The target was a bacterial cytidyltransferase-like domain-containing protein.

Target sequence: MKKNRVVCAGTFDHFHPGHIDFLKQAKVLGDELVVIVARDENVKRIKGIMPEHNEEQRRENVEKIGIPDSVILGYTDKDIFLILKELKPDIIALGYDQRVSEESVVKRLPNCKVVRLKPFHPDKYKSSYFRAKAR

Starting binder: GAISADEAIERVLLYMFVLGFDDDFLSDEEILRNFLKENKVSRETFERYYEAMKEFMGPEYAELFERVFESQ

Predicted structure:
Amino acid sequence: MKKNRVVCAGTFDHFHPGHIDFLKQAKVLGDELVVIVARDENVKRIKGIMPEHNEEQRRENVEKIGIPDSVILGYTDKDIFLILKELKPDIIALGYDQRVSEESVVKRLPNCKVVRLKPFHPDKYKSSYFRAKAR
Amino acid sequence: GAISADEAIERVLLYMFVLGFDDDFLSDEEILRNFLKENKVSRETFERYYEAMKEFMGPEYAELFERVFESQ
């Protein structure tokens, strides 16, 4: 019996209702939802700042929501597409404003479907709105 | 000894998955400045990053990336 595996990725630092809605949408696309949480080092390399919550805290916070079937940490020293190839997703779920080129994903993972999800109150819920100033 | 094309692609793909999922449109220029610094993007390596940005983020975003690079 084939199970459809859905994969999504993100930082998940300042959890808000938009994240929960995103996970619900992703979960209903298939039978199994795997979430990749970005490592602290990679977040710093990309955003220039450390997340407020460390990678294990962020992983646990997503896991506690109870929607994903598994929540794992990404790689620090390997191509992100390597972990995706290992997971063998049937569907990659992208956030509404995630700037991933769907064509480029399909080109690199030709047997995988890309689904761009709908926003949940995008005028109210973004991580940037919830990010606190350093204390 | 610059960064290889595959290495530049890897960094840009990581950028896509880390940045965009979370609805972080705010401070694109700031994040790109940080990307340039953290990945030590230089005149010698810029073209490889630019081509990766264009392919995976689109031409408008690559133009923003270029403007930020040139503004330093």

All structures and binding outcomes described here were computed predictions, not measurements.

## Round 1: G20N/D28W/F56E

We begin with G20N/D28W/F56E in the binder, a predicted loss that left the starting design as the baseline. Binder D28 had formed a salt bridge with target R99, binder F56 had rested against target S104 and R108, and the glycine had made little contact. The variant could not be placed reliably, so losing the charge pair or the aromatic packing was only a plausible cause.

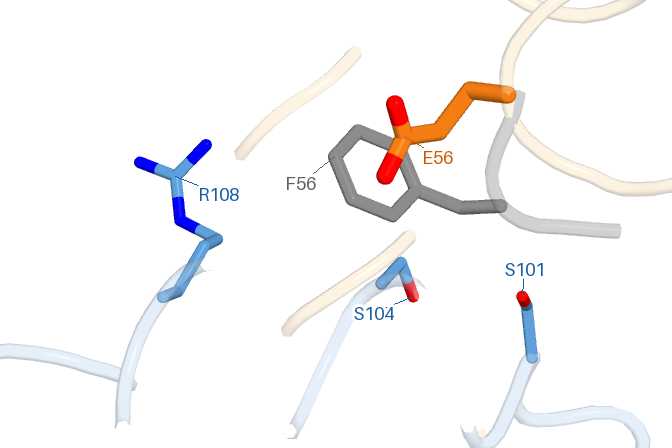
Binder F56E overlaid on the earlier pose near target S101, S104 and R108, with the old side chain gray, the new one orange and target residues blue. These views use one predicted model apiece and draw its polar contacts as dashes; some don't hold up in repeat predictions, and the text doesn't count them.

## Round 2: G20L/F21V/F35I

With G20L/F21V/F35I, predicted binding was essentially unchanged, and the baseline stayed. Binder L20 reached target F12, F22 and Q98, while binder V21 kept contact with target H19. However, binder I35 only grazed target I46, where phenylalanine had packed. Packing added in one place may have offset packing lost in another.

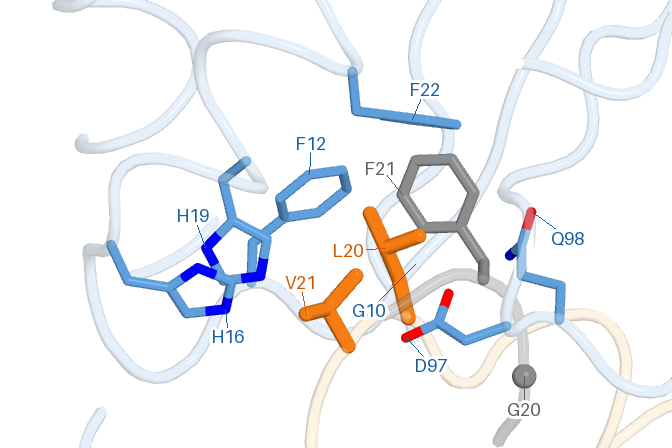
Binder G20L/F21V near target F12, H19, F22 and Q98, with the old binder overlaid on the new pose.

## Round 3: E10L/M16A/D22K

E10L/M16A/D22K brought a predicted gain and became the baseline. Binder L10, in the first helix, gave up a hydrogen bond but lay along target D77, K78 and D79, an acidic loop that may have suited a neutral side chain better. Binder A16 made backbone-to-backbone hydrogen bonds with target R99 and V100, perhaps because alanine allowed a closer approach.

Binder K22 lost the aspartate's hydrogen bonds to target H19 and S127 and sat near target R99, another positive charge. Those contacts offered no obvious benefit.

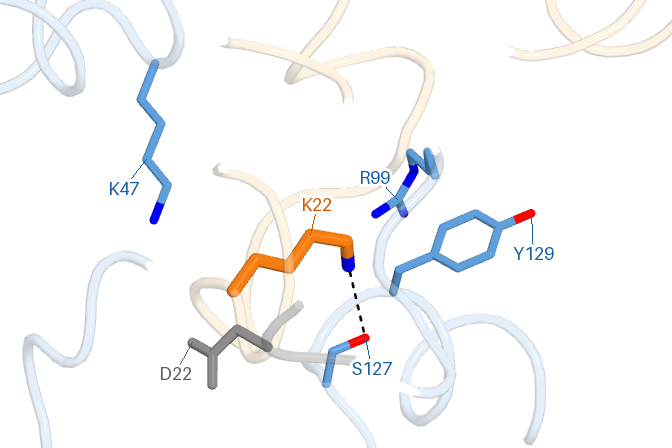
Binder D22K with target K47, R99, S127 and Y129, the old binder overlaid on the new pose.

## Round 4: D28G/N34D

D28G/N34D made the design far less likely to bind, by the model, and was dropped. In the binder's second helix, D28 had paired with target R99, and N34 had hydrogen-bonded to the backbone of target K47. No dependable pose emerged, but chemistry suggested possible causes: glycine has no charge and loosens helices, while aspartate lacks the side-chain hydrogen-bond donor of asparagine.

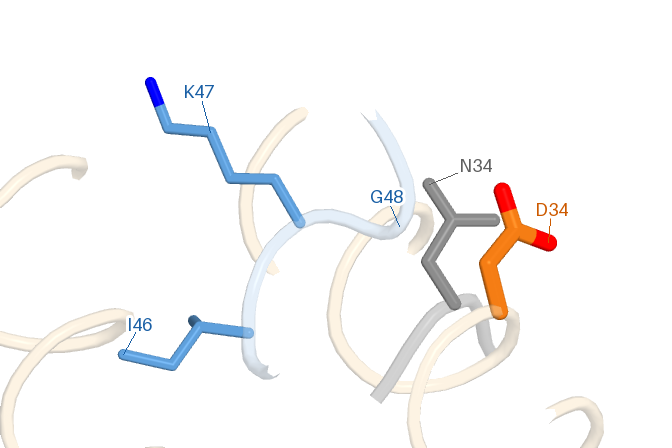
Binder N34D placed on the earlier pose beside target I46, K47 and G48.

## Round 5: V18T/F21M/D24N

Next came V18T/F21M/D24N, which was expected to bind about as well as the baseline and was not kept. Binder T18, similar in shape to valine, still met target I46. Binder M21 lay against target F12, H19 and F22, apparently a fair hydrophobic stand-in for phenylalanine. Binder position 24 stayed at the fringe of the interface.

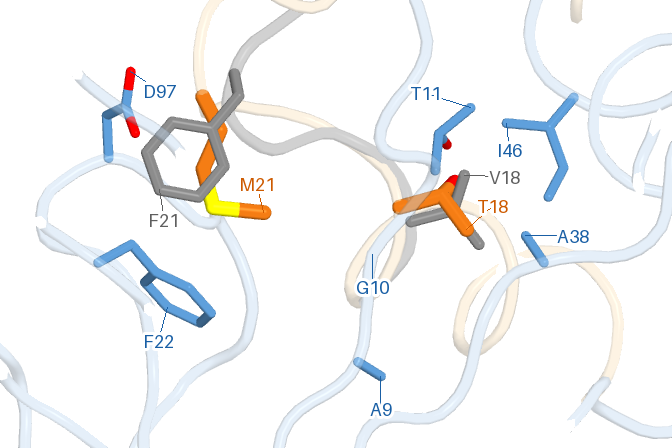
Binder V18T/F21M among target T11, F22, A38, I46 and D97.

## Round 6: F17L/I31P/Y61W

F17L/I31P/Y61W gave a large predicted loss, and the baseline held. Binder F17 had nestled among target I80, F81, L84, L94 and V100, binder I31 had brushed target I46, and binder Y61 had leaned on target R99. Leucine may have underfilled that hydrophobic pocket, proline may have broken the second helix, or tryptophan may have been too bulky. With no trustworthy pose, all remained possible.

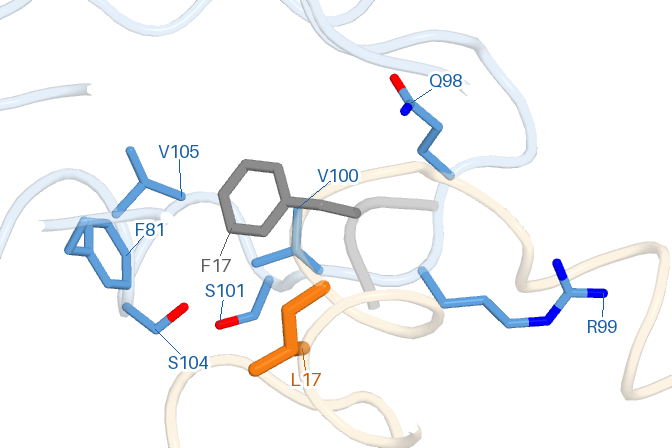
Binder F17L superimposed on the earlier pose near target F81, Q98, V100 and V105.

## Round 7: L26Y/N34M

The L26Y/N34M variant was expected to be a much weaker binder and was set aside. Binder L26 had made no consistent target contact, whereas binder N34 had bonded to the backbone of target K47, which methionine's side chain cannot do. This echoed round 4 and hinted that the amide mattered, although the pose was uncertain and neither round changed N34 alone.

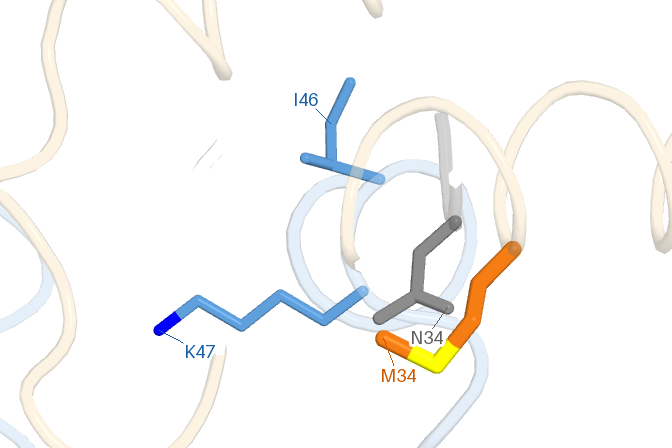
Binder N34M beside target I46 and K47.

## Round 8: F25L/S27Q/D28P

F25L/S27Q/D28P was less likely to bind, by the model, so the baseline remained. Binder F25 had touched target S128, and binder S27 had lacked a regular partner. The variant found no reliable placement. Once again a predicted loss accompanied removal of binder D28, the partner of target R99, though proline could also have altered the local backbone.

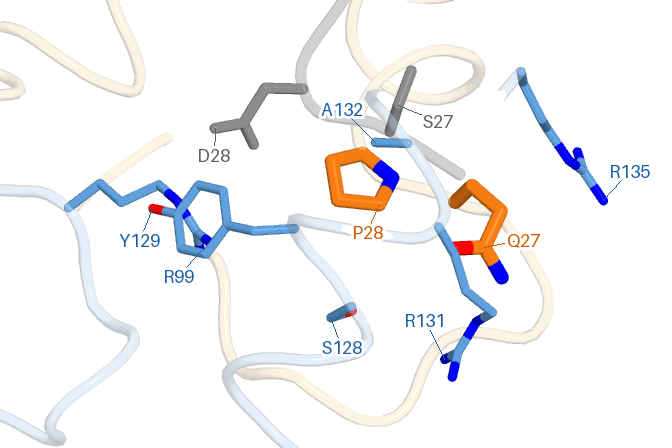
Binder S27Q/D28P with target R99, S128, Y129 and R131.

## Round 9: L13Q/L14Q/V18N

L13Q/L14Q/V18N produced a predicted gain and was carried forward. In the binder's first helix, L13 had simply packed against target D79 and F81, and L14 against target N42 and I46. Now binder Q13 hydrogen-bonded to target D79 and the backbone of target I80, and binder Q14 to target N42. Binder N18 kept valine's contact with target I46.

The likely lesson was that this surface offered polar partners that leucine could cover but not satisfy, although no single substitution could claim the credit.

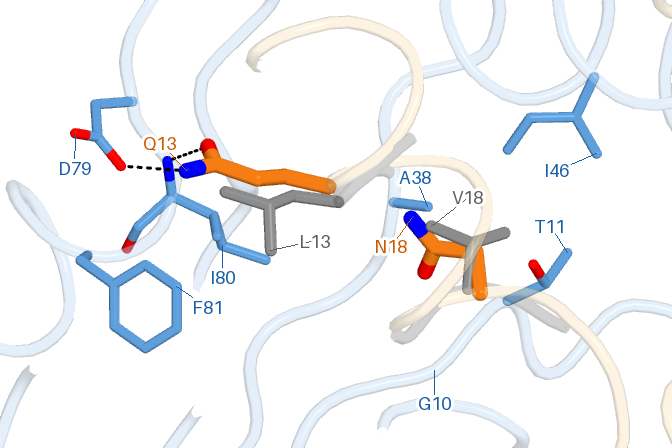
Binder L13Q/V18N with target T11, I46, D79, I80 and F81.

## Round 10: K22L/E38D

A large predicted loss followed K22L/E38D, which was discarded. In the baseline, binder K22 had lain against target H16, G18 and F120, and binder E38 had formed a salt bridge with target K44. Branched leucine might have fitted poorly, or the shorter aspartate might have fallen out of reach, but the modelled complex was too uncertain to tell.

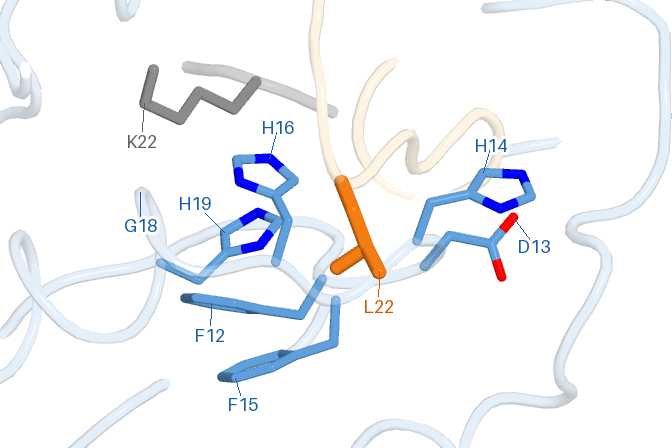
Binder K22L overlaid on the earlier pose near target H14, H16, G18 and H19.

## Round 11: Q14E/F21K

With Q14E/F21K, the design was expected to be a far weaker binder, and the baseline stood. Binder Q14 had hydrogen-bonded to target N42, while binder F21 had sat against target H19, F22 and G95. No convincing pose resulted. Both substitutions put charge where neutral residues had served, and the cost of stripping water from those charges may have gone unrepaid.

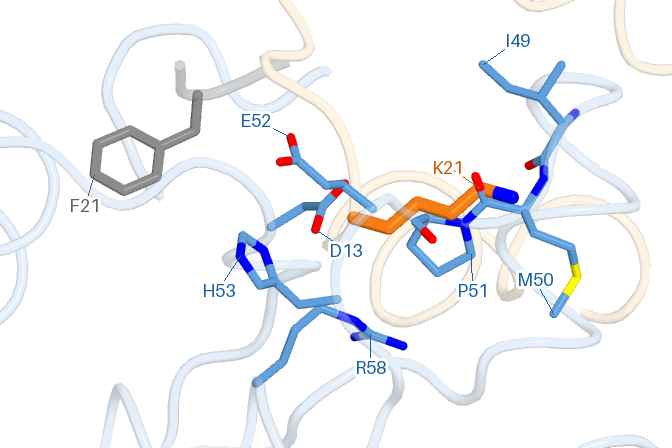
Binder F21K laid onto the earlier pose, with target D13, I49, E52 and H53.

## Round 12: R11S/F17Q

R11S/F17Q was much less likely to bind, by the model, and went no further. Binder R11 had touched target R45 despite their matching charges, and binder F17 had filled the pocket lined by target I80, F81, L84 and V100. The variant's position was unresolved, but a polar amide seemed a poor match for that greasy site. Together with round 6, this suggested a need for the aromatic ring.

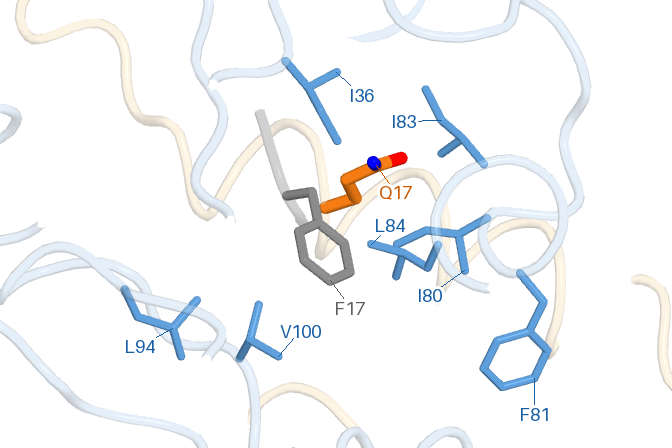
Binder F17Q among target I80, F81, L84, L94 and V100.

## Round 13: I31M/M57E

I31M/M57E led to a large predicted loss and was not retained. Binder I31 had only skimmed target I46, while binder M57 had packed against target R99. You might expect glutamate to pair with that arginine, yet no credible pose appeared. Perhaps methionine's nonpolar bulk had supported the interface or the binder's own fold.

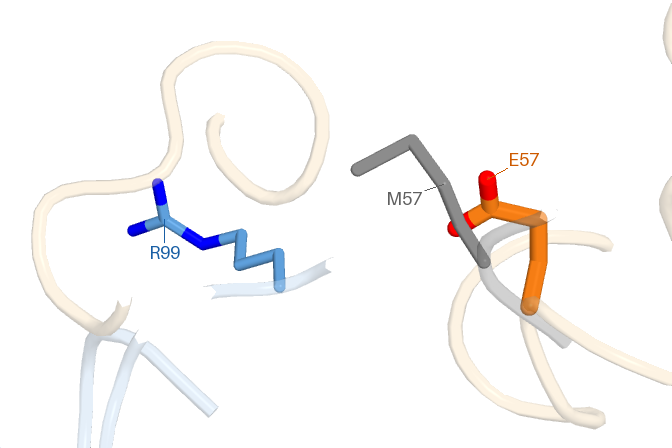
Binder M57E placed on the earlier pose beside target R99.

## Round 14: Q14D/Y15W

Q14D/Y15W was expected to be a weaker binder, leaving the baseline in place. Locally, little changed: binder D14 still hydrogen-bonded to target N42, and binder W15, like tyrosine, met target I46. Next door, however, binder Q13 lost its hydrogen bonds to target D79 and I80. The added charge or bulk may have disturbed that neighbour.

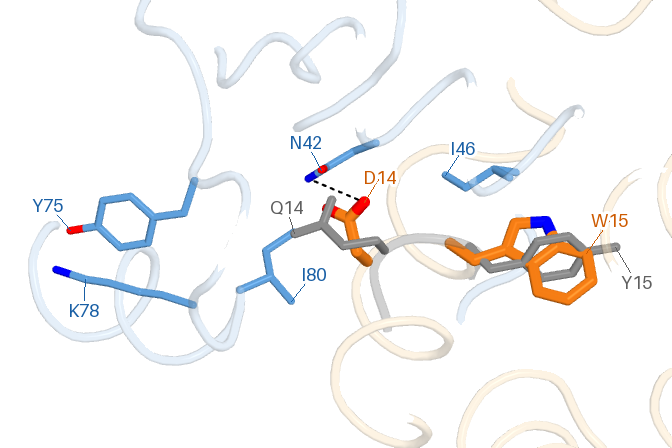
Binder Q14D/Y15W with target N42, I46, Y75, K78 and I80.

## Round 15: R48Y/E51D

R48Y/E51D made the design more likely to bind, by the model, and became the baseline. Neither position, both in the binder's third helix, contacted the target consistently before or after. Elsewhere, binder Q14 gained a hydrogen bond to the backbone of target Y75, and binder N18 gained contact with target G10. An indirect effect was possible, but contacts at the substituted sites did not explain the result.

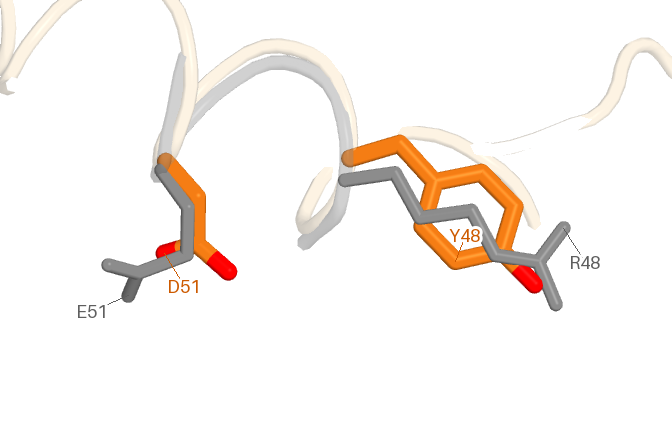
Binder R48Y/E51D, with no target residue near enough to be drawn.

## Round 16: L10D/R11E/E38N

For L10D/R11E/E38N, the outcome was a predicted loss, and the baseline was kept. Binder E11 looked attractive, replacing a like-charge encounter with salt bridges to target R45 and K78. But binder D10 put negative charge beside target D79, where leucine had packed, and binder Q13 again lost its hydrogen bonds. Binder N38 traded glutamate's packing for a hydrogen bond to the backbone of target K44. The new charge pairs apparently did not cover the costs.

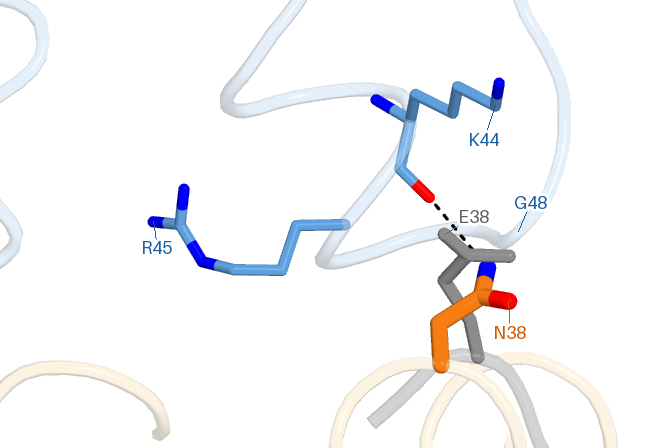
Binder E38N beside target K44, R45 and G48.

## Round 17: Y15M/F21P

Y15M/F21P was expected to be a stronger binder and took over as the baseline. Binder M15 preserved the contact with target I46. Binder P21 still met target F22, exchanged packing against target G95 and Q98 for target F12, and hydrogen-bonded through its backbone to target H19 instead of D97. Proline may have stiffened the binder's loop in a useful shape while remaining nonpolar, though methionine could also have contributed.

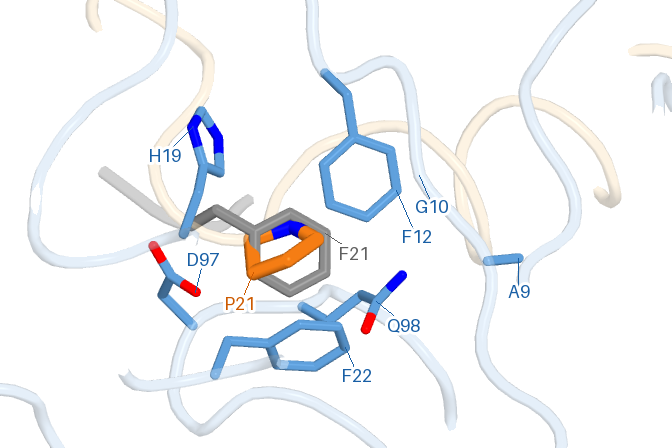
Binder F21P among target F12, H19, F22, D97 and Q98.

## Round 18: L10V/K22R/E38L

L10V/K22R/E38L left predicted binding about level and was not adopted. Binder V10 touched target D77 and K78 instead of D79, and binder R22 retained the backbone hydrogen bonds to target H19 and D97. Binder L38 lost the salt bridge to target K44 but still packed there, suggesting that this charge pair was dispensable or compensated for.

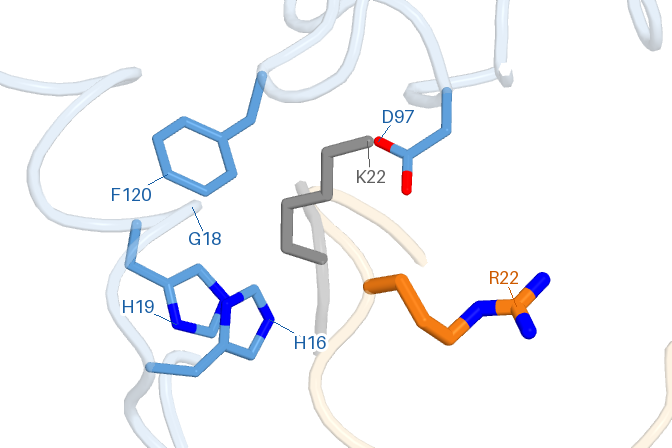
Binder K22R with target H16, G18, H19, D97 and F120.

## What the predictions favored

The best design overall came from round 17, combining E10L/M16A/D22K, L13Q/L14Q/V18N, R48Y/E51D and Y15M/F21P. It showed a large predicted gain over the start, with a confidently modelled interface.

Final binder: GAISADEAILRVQQMAFNLGPKDDFLSDEEILRNFLKENKVSRETFEYYYDAMKEFMGPEYAELFERVFESQ

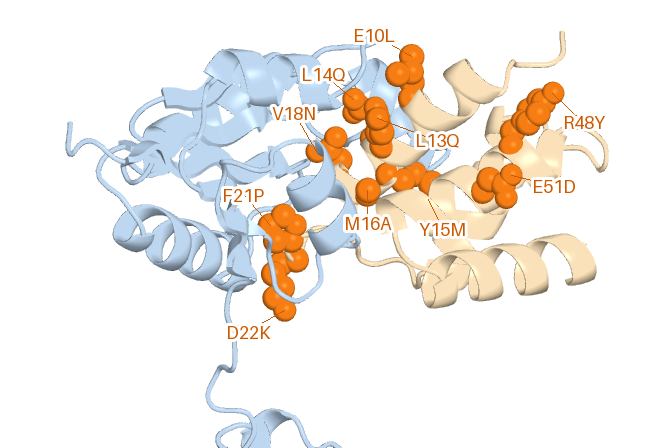
The whole final complex, with the target pale blue, the binder pale orange and side chains that differ from the start as orange spheres.

So what did this target want? Because substitutions came in groups, each preference was an inference. In the binder's first helix, the predictions favored an aromatic F17 against target I80, F81, L84 and V100, with a small A16 beside it. Neutral amides at binder positions 13, 14 and 18 supplied hydrogen bonds to target D79, N42 and the G10 backbone, respectively. Uncharged side chains at binder positions 10 and 15 suited the target's acidic loop and I46.

In the binder's following loop, the predictions favored a nonpolar residue at 21, with proline in the best design, and accepted lysine or arginine at 22. Further along, they favored keeping binder N34 against the backbone of target K47, binder F56 against target F81 and R108, and the acidic D28 of the binder, with its bulky M57 and Y61, around target R99.

The changes to avoid, by the model, were replacing binder F17, D28 or N34, placing acids at binder positions 10, 14, 56 or 57, and putting lysine at 21. Even new salt bridges brought no predicted gain in a design that had lost the hydrogen bonds of binder Q13.